User: The target is a bacterial type II toxin-antitoxin system RelE/ParE family toxin.

Target sequence: MLMAKKQFPCGHRGQGQYCHRCAQEQNSLIKKEYDEKAHEEWMALFASDPVNLRKLENKQLIDKARNIIKDIHSGTPYTHYKGKRMRYDRNVISVPINRDYRLVFHVIEKKLQVHKLMSHEEYNVKKPGEKNQ

Starting binder: GPPLSGLSRAERRRFKARFERLVDRMAEGDEAKRESAQNMVDAMFDDEEEDEGYYEEFDYDDEEIRQHFRGYDPELVEEYIALYREFIRALNQ

Predicted complex (target, then binder):
């Protein structure tokens, strides 16, 4: 004798001791909440940075970039970090982090303000400090 | 872009050697002074490794050079500025 479908307390119909539809929906909601929390925690690691440093591959490079930005904003000359002022726009200064990444600063009211992190590949394709970048 | 300079790799190496000899004098045996001065020299010649061309060329103001070398012998800083201007003129020929 086959068991008939029954209505569970949630209103769905099915066989067995619990609603498999609700269980699947609950598992999906749990995963979504977990993924959202993981994303929020990752974004929070960078929330206080004045530019997006998420492209940097490891903590050592992130810490180096943060130290360079902090020191330059505090008035350390950019030349101490092997920085260069660009001939095509004297308000643009490029500071290497390593061979693959550079920090771009703009001169604003005689002070340096970090503008962006650029990869070596981006740097060769787009000139740093071009307007709208 | 601007015209490329006439300096060969050998001429650039000779300028770098001149800067490094001056850095040795400017450091006066102080390793921290030597490292700081060498960083400016390295910035001027690092494009040889990357070969990114003229848009990475630079032109420090004399004031920026003096700010970098605060605390050094000012006569040696003026020698550095003079050598720097000689180098920039050579690059732009």
């Amino acid at each position: 004798m086959l068991m008939a479908k029954k209505q569970f307390p949630c209103g769905h119909r099915g066989q067995g001791q619990y609603c498999h539809r609700c269980a699947q929906e609950q598992n999906s909601l749990i995963k979504k909440e977990y993924d959202e929390k993981a994303h929020e925690e990752w974004m929070a690691l960078f929330a206080s940075d004045p530019v997006n440093l998420r492209k940097l591959e490891n903590k050592q490079l992130i810490d180096k970039a943060r130290n360079i930005i902090k020191d330059i904003h505090s008035g350390t000359p950019y030349t101490h970090y092997k920085g260069k002022r660009m001939r095509y726009d004297r308000n643009v200064i490029s500071v290497p982090i390593n061979r693959d990444y550079r920090l771009v600063f703009h001169v604003i009211e005689k002070k340096l303000q970090v503008h962006k992190l650029m990869s070596h590949e981006e740097y060769n394709v787009k000139k740093p400090g071009e307007k709208n970048q | 872009g601007p015209p490329l300079s006439g300096l060969s790799r050998a001429e650039r190496r000779r300028f770098k050697a001149r800067f490094e000899r001056l850095v040795d004098r400017m450091a006066e045996g102080d390793e921290a002074k030597r490292e700081s001065a060498q960083n400016m020299v390295d910035a001027m010649f690092d494009d040889e490794e990357e070969d990114e061309g003229y848009y990475e060329e630079f032109d420090y103001d004399d004031e920026e050079i003096r700010q970098h070398f605060r605390g050094y012998d000012p006569e040696l800083v003026e020698e550095y500025i003079a050598l720097y201007r000689e180098f920039i003129r050579a690059l732009n020929q």

All structures and binding outcomes here are computed predictions, not measurements.

With the starting binder as the reference, what does E50Q do?

Model: E50, in the binder's third helix, rests against target H120. Swapping its acid for an amide leaves predicted binding about the same. Q50 only grazes target R99, and binder E56 gains contact with target M86. The charge at position 50 seems dispensable, and the reference stays.

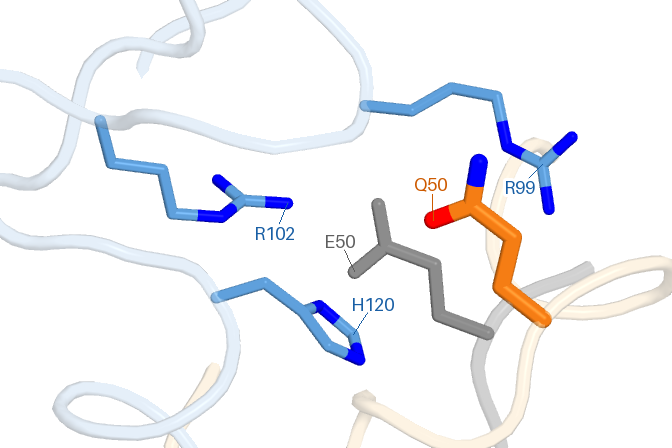
E50Q near target R99, R102 and H120, with the old side chain gray, the new one orange and target residues blue. Throughout, dashed lines are the polar contacts of just the one model drawn; the text follows the consensus of the predictions, so the two can differ.

User: What about A43Y, in the second helix?

Model: A43 lies against target K82, and its backbone hydrogen-bonds to target K84. Tyrosine is predicted to weaken binding greatly. No reliable complex emerges, perhaps because the ring cannot fit where a methyl group sits so close to the target.

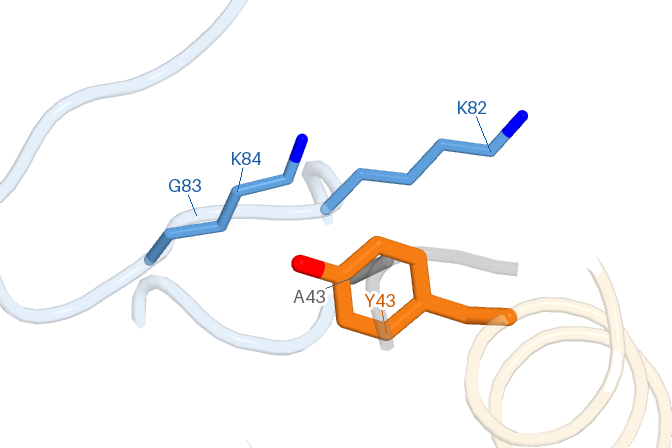
A43Y beside target K82, G83 and K84.

User: And E64W, in the fourth helix?

Model: E64 hydrogen-bonds to target Y78, leans on its ring and forms a salt bridge with target R85. The variant is a large predicted loss, and its placement on the target is uncertain. Tryptophan probably fails by replacing the carboxylate that serves both partners with a bulky ring.

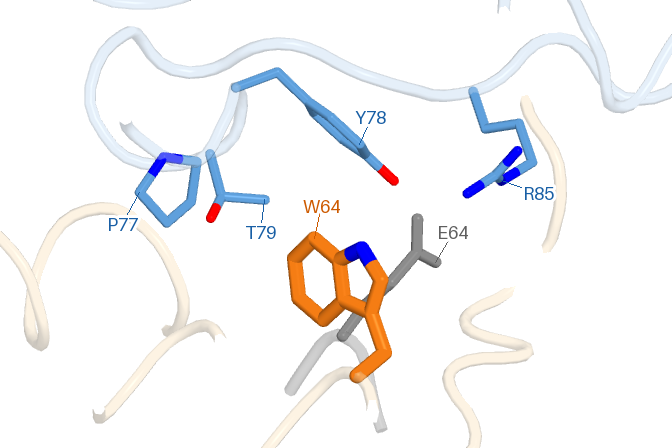
E64W with target Y78, T79 and R85.

User: How does H68Y fare, a turn further along?

Model: H68 sits against target T79 and hydrogen-bonds to it. Tyrosine is expected to reduce affinity sharply. There is no dependable structure to inspect, but the longer side chain may be unable to reproduce histidine's close hydrogen bond.

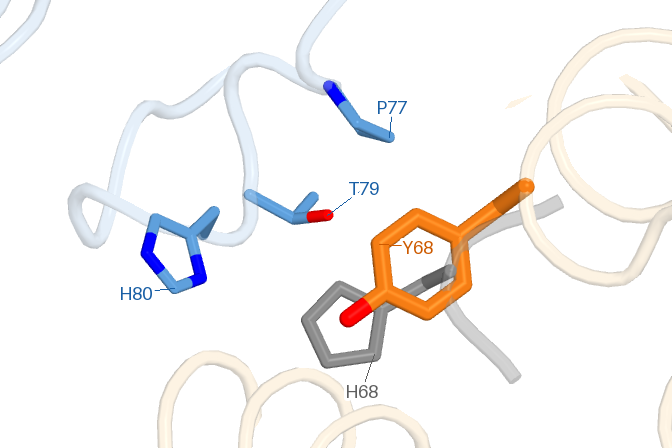
H68Y with target P77, T79 and H80.

User: What happens with E49P?

Model: E49, in the third helix, has no lasting contact with the target in this reference. Predicted binding hardly moves. Proline makes no steady contact either, and any strain it puts on the helix appears to matter little. The mutation is not kept.

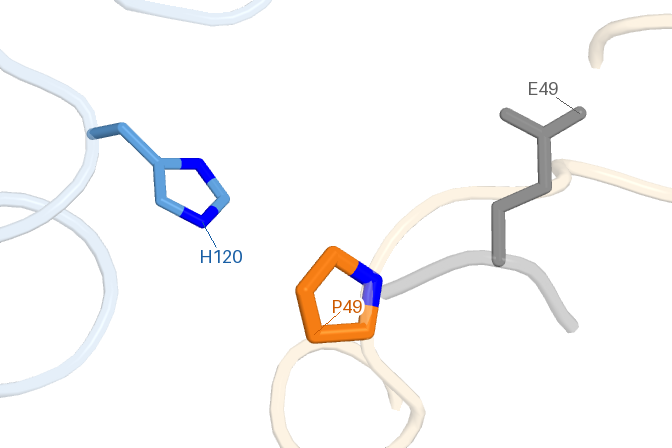
E49P near target H120, with the old binder overlaid on the new pose.

User: And D47H, in the same helix?

Model: D47 also lacks a steady partner on the target. Expected affinity is essentially unchanged. Histidine just brushes target R99, apparently too lightly to count, so the starting binder remains the reference.

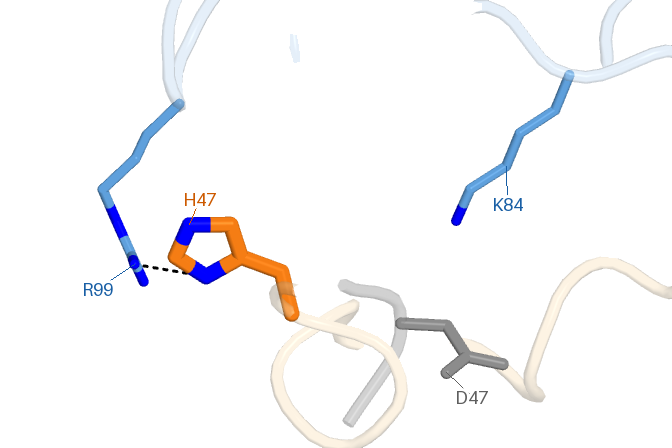
D47H with target K84 and R99.

User: What does E52M do?

Model: E52, also in the third helix, only skims target H120 and N124. Methionine is predicted to strengthen binding, and this variant becomes the reference. M52 settles against target D100, R102, H120 and Y123, where a flexible, nonpolar chain probably covers the rings better than a water-loving acid. Nearby, binder Y55 gains a backbone hydrogen bond with target R87, and binder E56 bonds to target S94. In exchange, binder Y60 lets go of target Y78 and G83, and binder D61 of target R90.

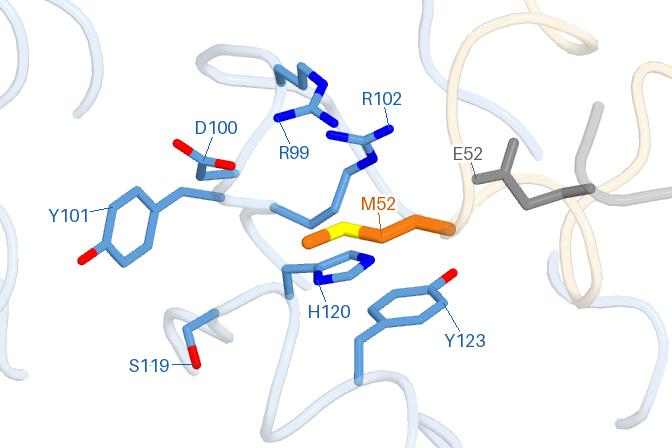
E52M among target D100, R102, H120 and Y123, with the old binder overlaid on the new pose.

User: With M52 in place, what about E57D?

Model: E57, in the binder's loop after the third helix, pairs its backbone with that of target R85, lies along target R87 and forms salt bridges with R87 and R90. Shortening it has no appreciable predicted effect, so E57 stays. D57 loses the salt bridges but keeps the backbone bond and the packing, which suggests that those bridges add little.

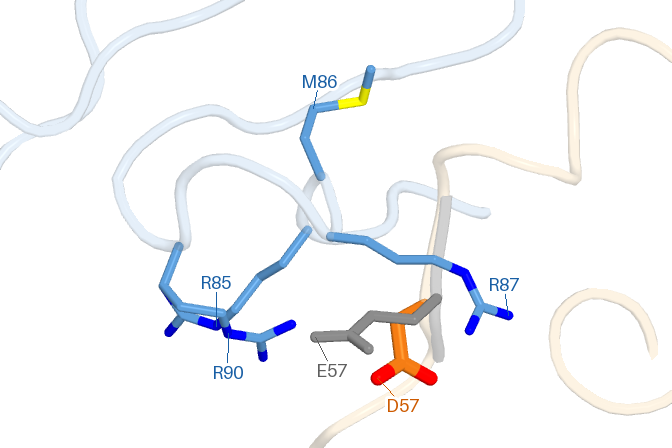
E57D with target R85, M86, R87 and R90.

User: How about E64R?

Model: In this reference, E64 still bonds to target Y78 and pairs with target R85. Arginine is predicted to impair binding severely. No trustworthy pose results, and a likely cause is the positive charge now facing R85.

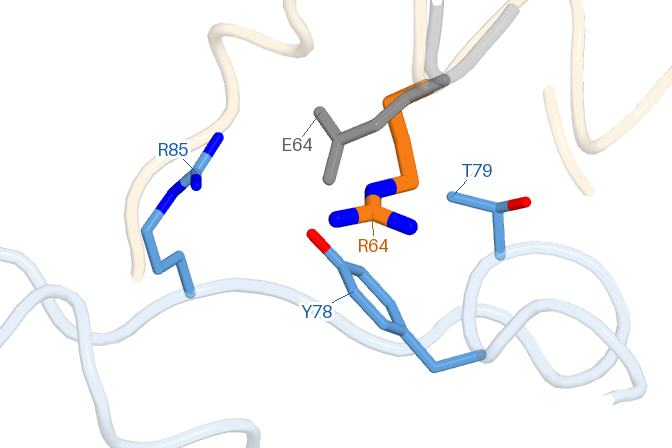
E64R with target Y78, T79 and R85.

User: What does H68Y do in the M52 background?

Model: Here H68 touches and hydrogen-bonds to target T79 and H80, the latter bond through its backbone. Again the predicted loss is large, and the binder finds no convincing position. The repeat suggests that tyrosine is a poor local fit, whichever residue occupies position 52.

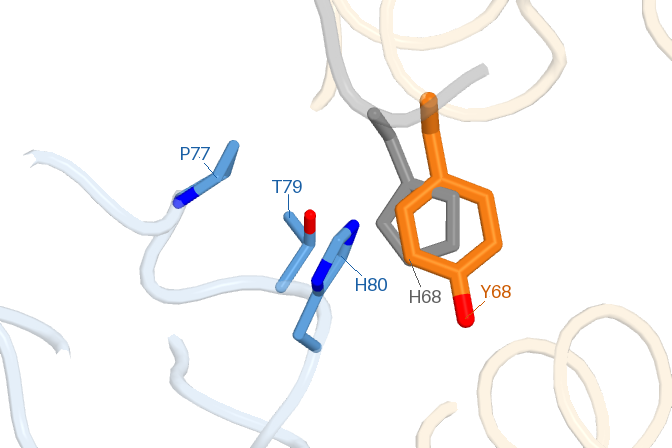
H68Y beside target P77, T79 and H80.

User: And the charge reversal E50K?

Model: E50 now makes only glancing contact with target R102. Affinity is expected to stay about level, and the reference holds. K50 has no steady partner, while binder Y60 regains its bond to target G83 and binder D42 stops packing against target K82. As with glutamine, the position seems too peripheral for charge to matter.

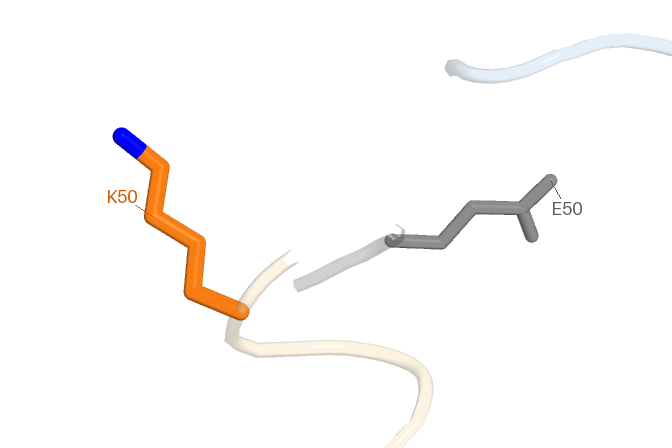
E50K, with the old binder overlaid on the new pose and no target residue close enough to draw.

User: What about its neighbor, D51T?

Model: D51 lightly brushes target H120. The prediction shows neither gain nor loss, so D51 is retained. T51 makes no lasting contact, and the binder shifts. Its E56 and F58 engage target K84, its D42 leaves target K82, and its backbone bond to target R87 passes from Y55 to E57. These trades may roughly cancel.

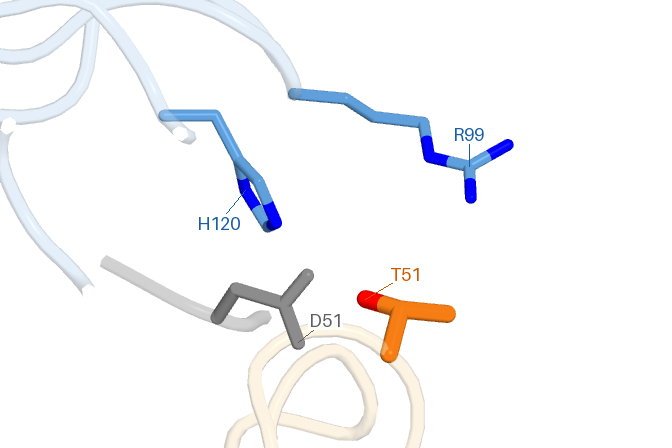
D51T near target R99 and H120, with the old binder overlaid on the new pose.

User: What does A43G do?

Model: A43 still nestles against target K82, with its backbone bonded to target K84. Removing the methyl group is predicted to weaken binding. Glycine keeps the backbone bond, but K82 loses its packing with binder positions 39, 42 and 43 and its salt bridge to D42. New contacts with target K84 and R99 apparently do not compensate. Given the tyrosine result, alanine seems to be about the size this spot accepts, and it also supports a helix better than glycine.

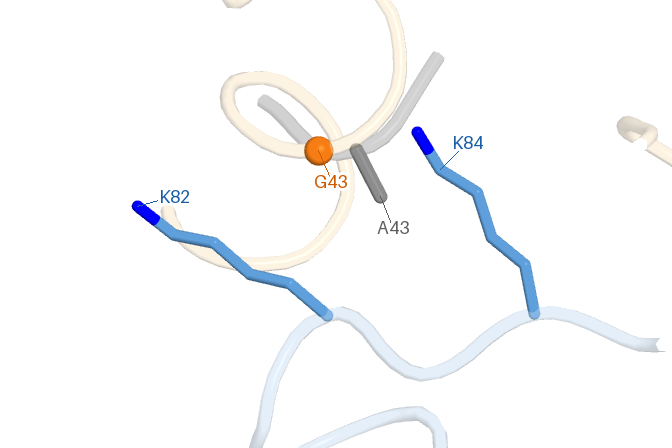
A43G with target K82 and K84.

User: And D59L, in the loop?

Model: D59 forms a salt bridge with target R90. Leucine is expected to reduce affinity greatly. It merely grazes target Y78, K84 and R85, and the pose shifts. Binder Y60 recovers target Y78 and G83, but other contacts go, including the backbone bond from binder Y55 to target R87. A nonpolar side chain probably suits this basic patch poorly.

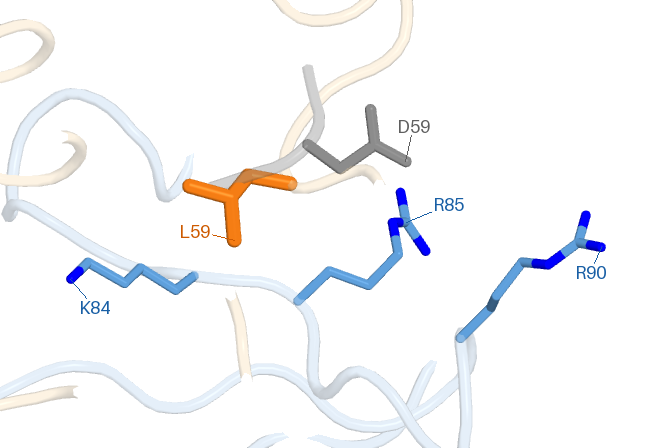
D59L with target K84, R85 and R90.

User: How does E57W turn out?

Model: E57 has its backbone bond to target R85, packing with target R87 and salt bridges to R87 and R90. Tryptophan brings a predicted loss. It lies against target K84 and bonds through its backbone to R87 instead, while binder E56 loses its bond to target S94 and binder M52 leaves target D100. Since aspartate gives up the salt bridges harmlessly, the likelier cause is bulk rearranging the loop, though lost charge may contribute.

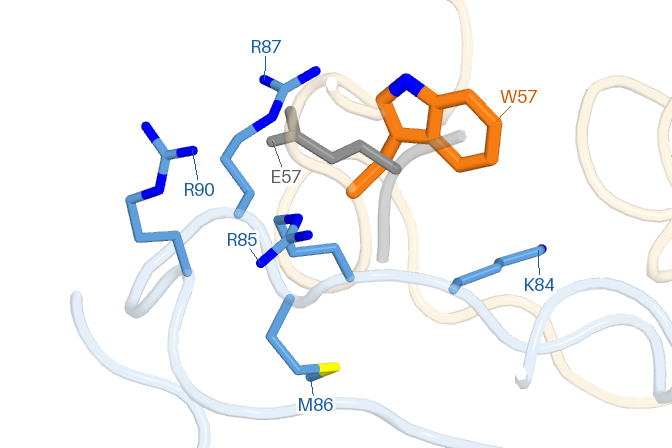
E57W with target K84, R85, R87 and R90.

User: What about E48Y?

Model: E48, in the third helix, has no consistent target contact. Tyrosine is predicted to improve binding, and it joins M52 in the reference. Y48 rests against target R99 and H120, plausibly because its ring offers a broad surface to their flat side chains. The pose shifts too, forming salt bridges from binder D46 to target R102 and from binder E49 and E56 to target K84, which may share in the gain. Some contacts with target H80, K82 and D100 are lost.

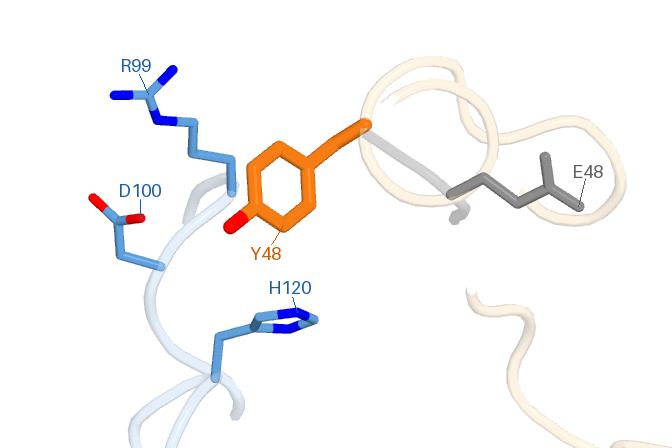
E48Y with target R99, D100 and H120, with the old binder overlaid on the new pose.

User: On that reference, what does E64D do?

Model: E64 touches and hydrogen-bonds to target Y78 and pairs with target R85. The shorter acid is expected to enhance affinity, and it is kept. D64 makes the same contacts, while binder D61 gains packing against R85. Binder D46 loses its bridge to target R102, and binder Y60 leaves target K84. The contacts do not clearly explain the gain, though aspartate may hold the same partners with less flexibility to give up.

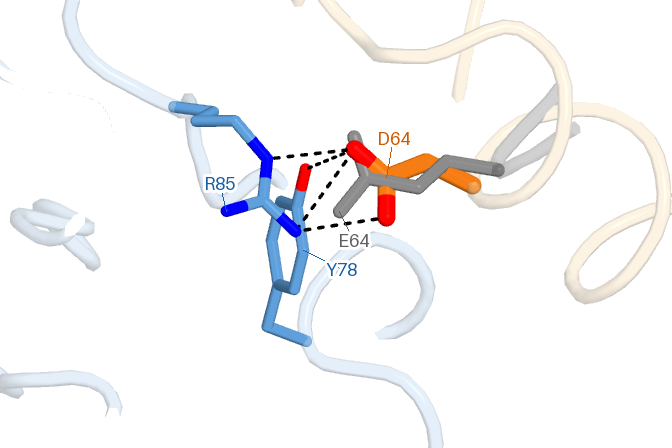
E64D with target Y78 and R85.

User: Which design is best overall?

Model: The one carrying E48Y, E52M and E64D. It is a large predicted gain over the start, with a confidently modelled interface.

Final binder: GPPLSGLSRAERRRFKARFERLVDRMAEGDEAKRESAQNMVDAMFDDYEEDMGYYEEFDYDDEDIRQHFRGYDPELVEEYIALYREFIRALNQ

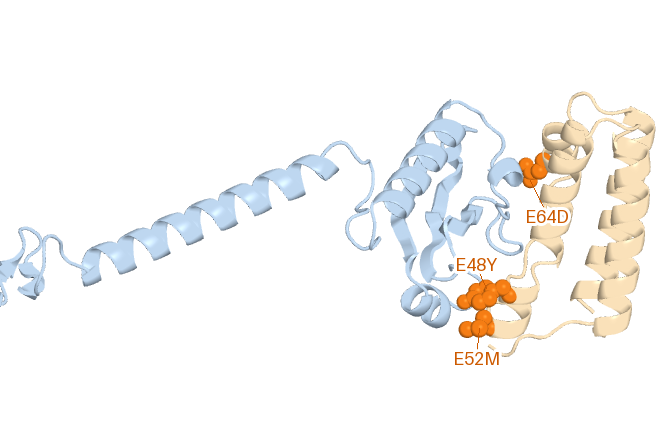
The whole final complex, with the target pale blue, the binder pale orange and the side chains changed by E48Y, E52M and E64D as orange spheres.

User: What does this target want from a binder?

Model: The predictions favor acids facing its basic surface. Binder position 64 does best with aspartate, which engages target Y78 and R85, and position 59 prefers aspartate to leucine. In the final model, binder D61 pairs with target R85 and R90, and binder E56 with target R102, though neither is varied. Binder E49, initially dispensable, now bridges target K84 and R102. The loop also binds backbone to backbone, with binder E57 and D59 meeting target R87 and R85.

Close fit appears important at binder A43, against target K82, and at binder H68, against target T79 and H80. Toward target R99 and H120, the predictions favor larger uncharged side chains: tyrosine at binder position 48 and methionine at 52, although M52 is not among the final model's steady contacts. Binder positions 47, 50 and 51 tolerate the changes tried.

On the binder, the predictions argue against large aromatics at 43, 57, 64 and 68, glycine at 43, a nonpolar replacement at 59 and positive charge at 64.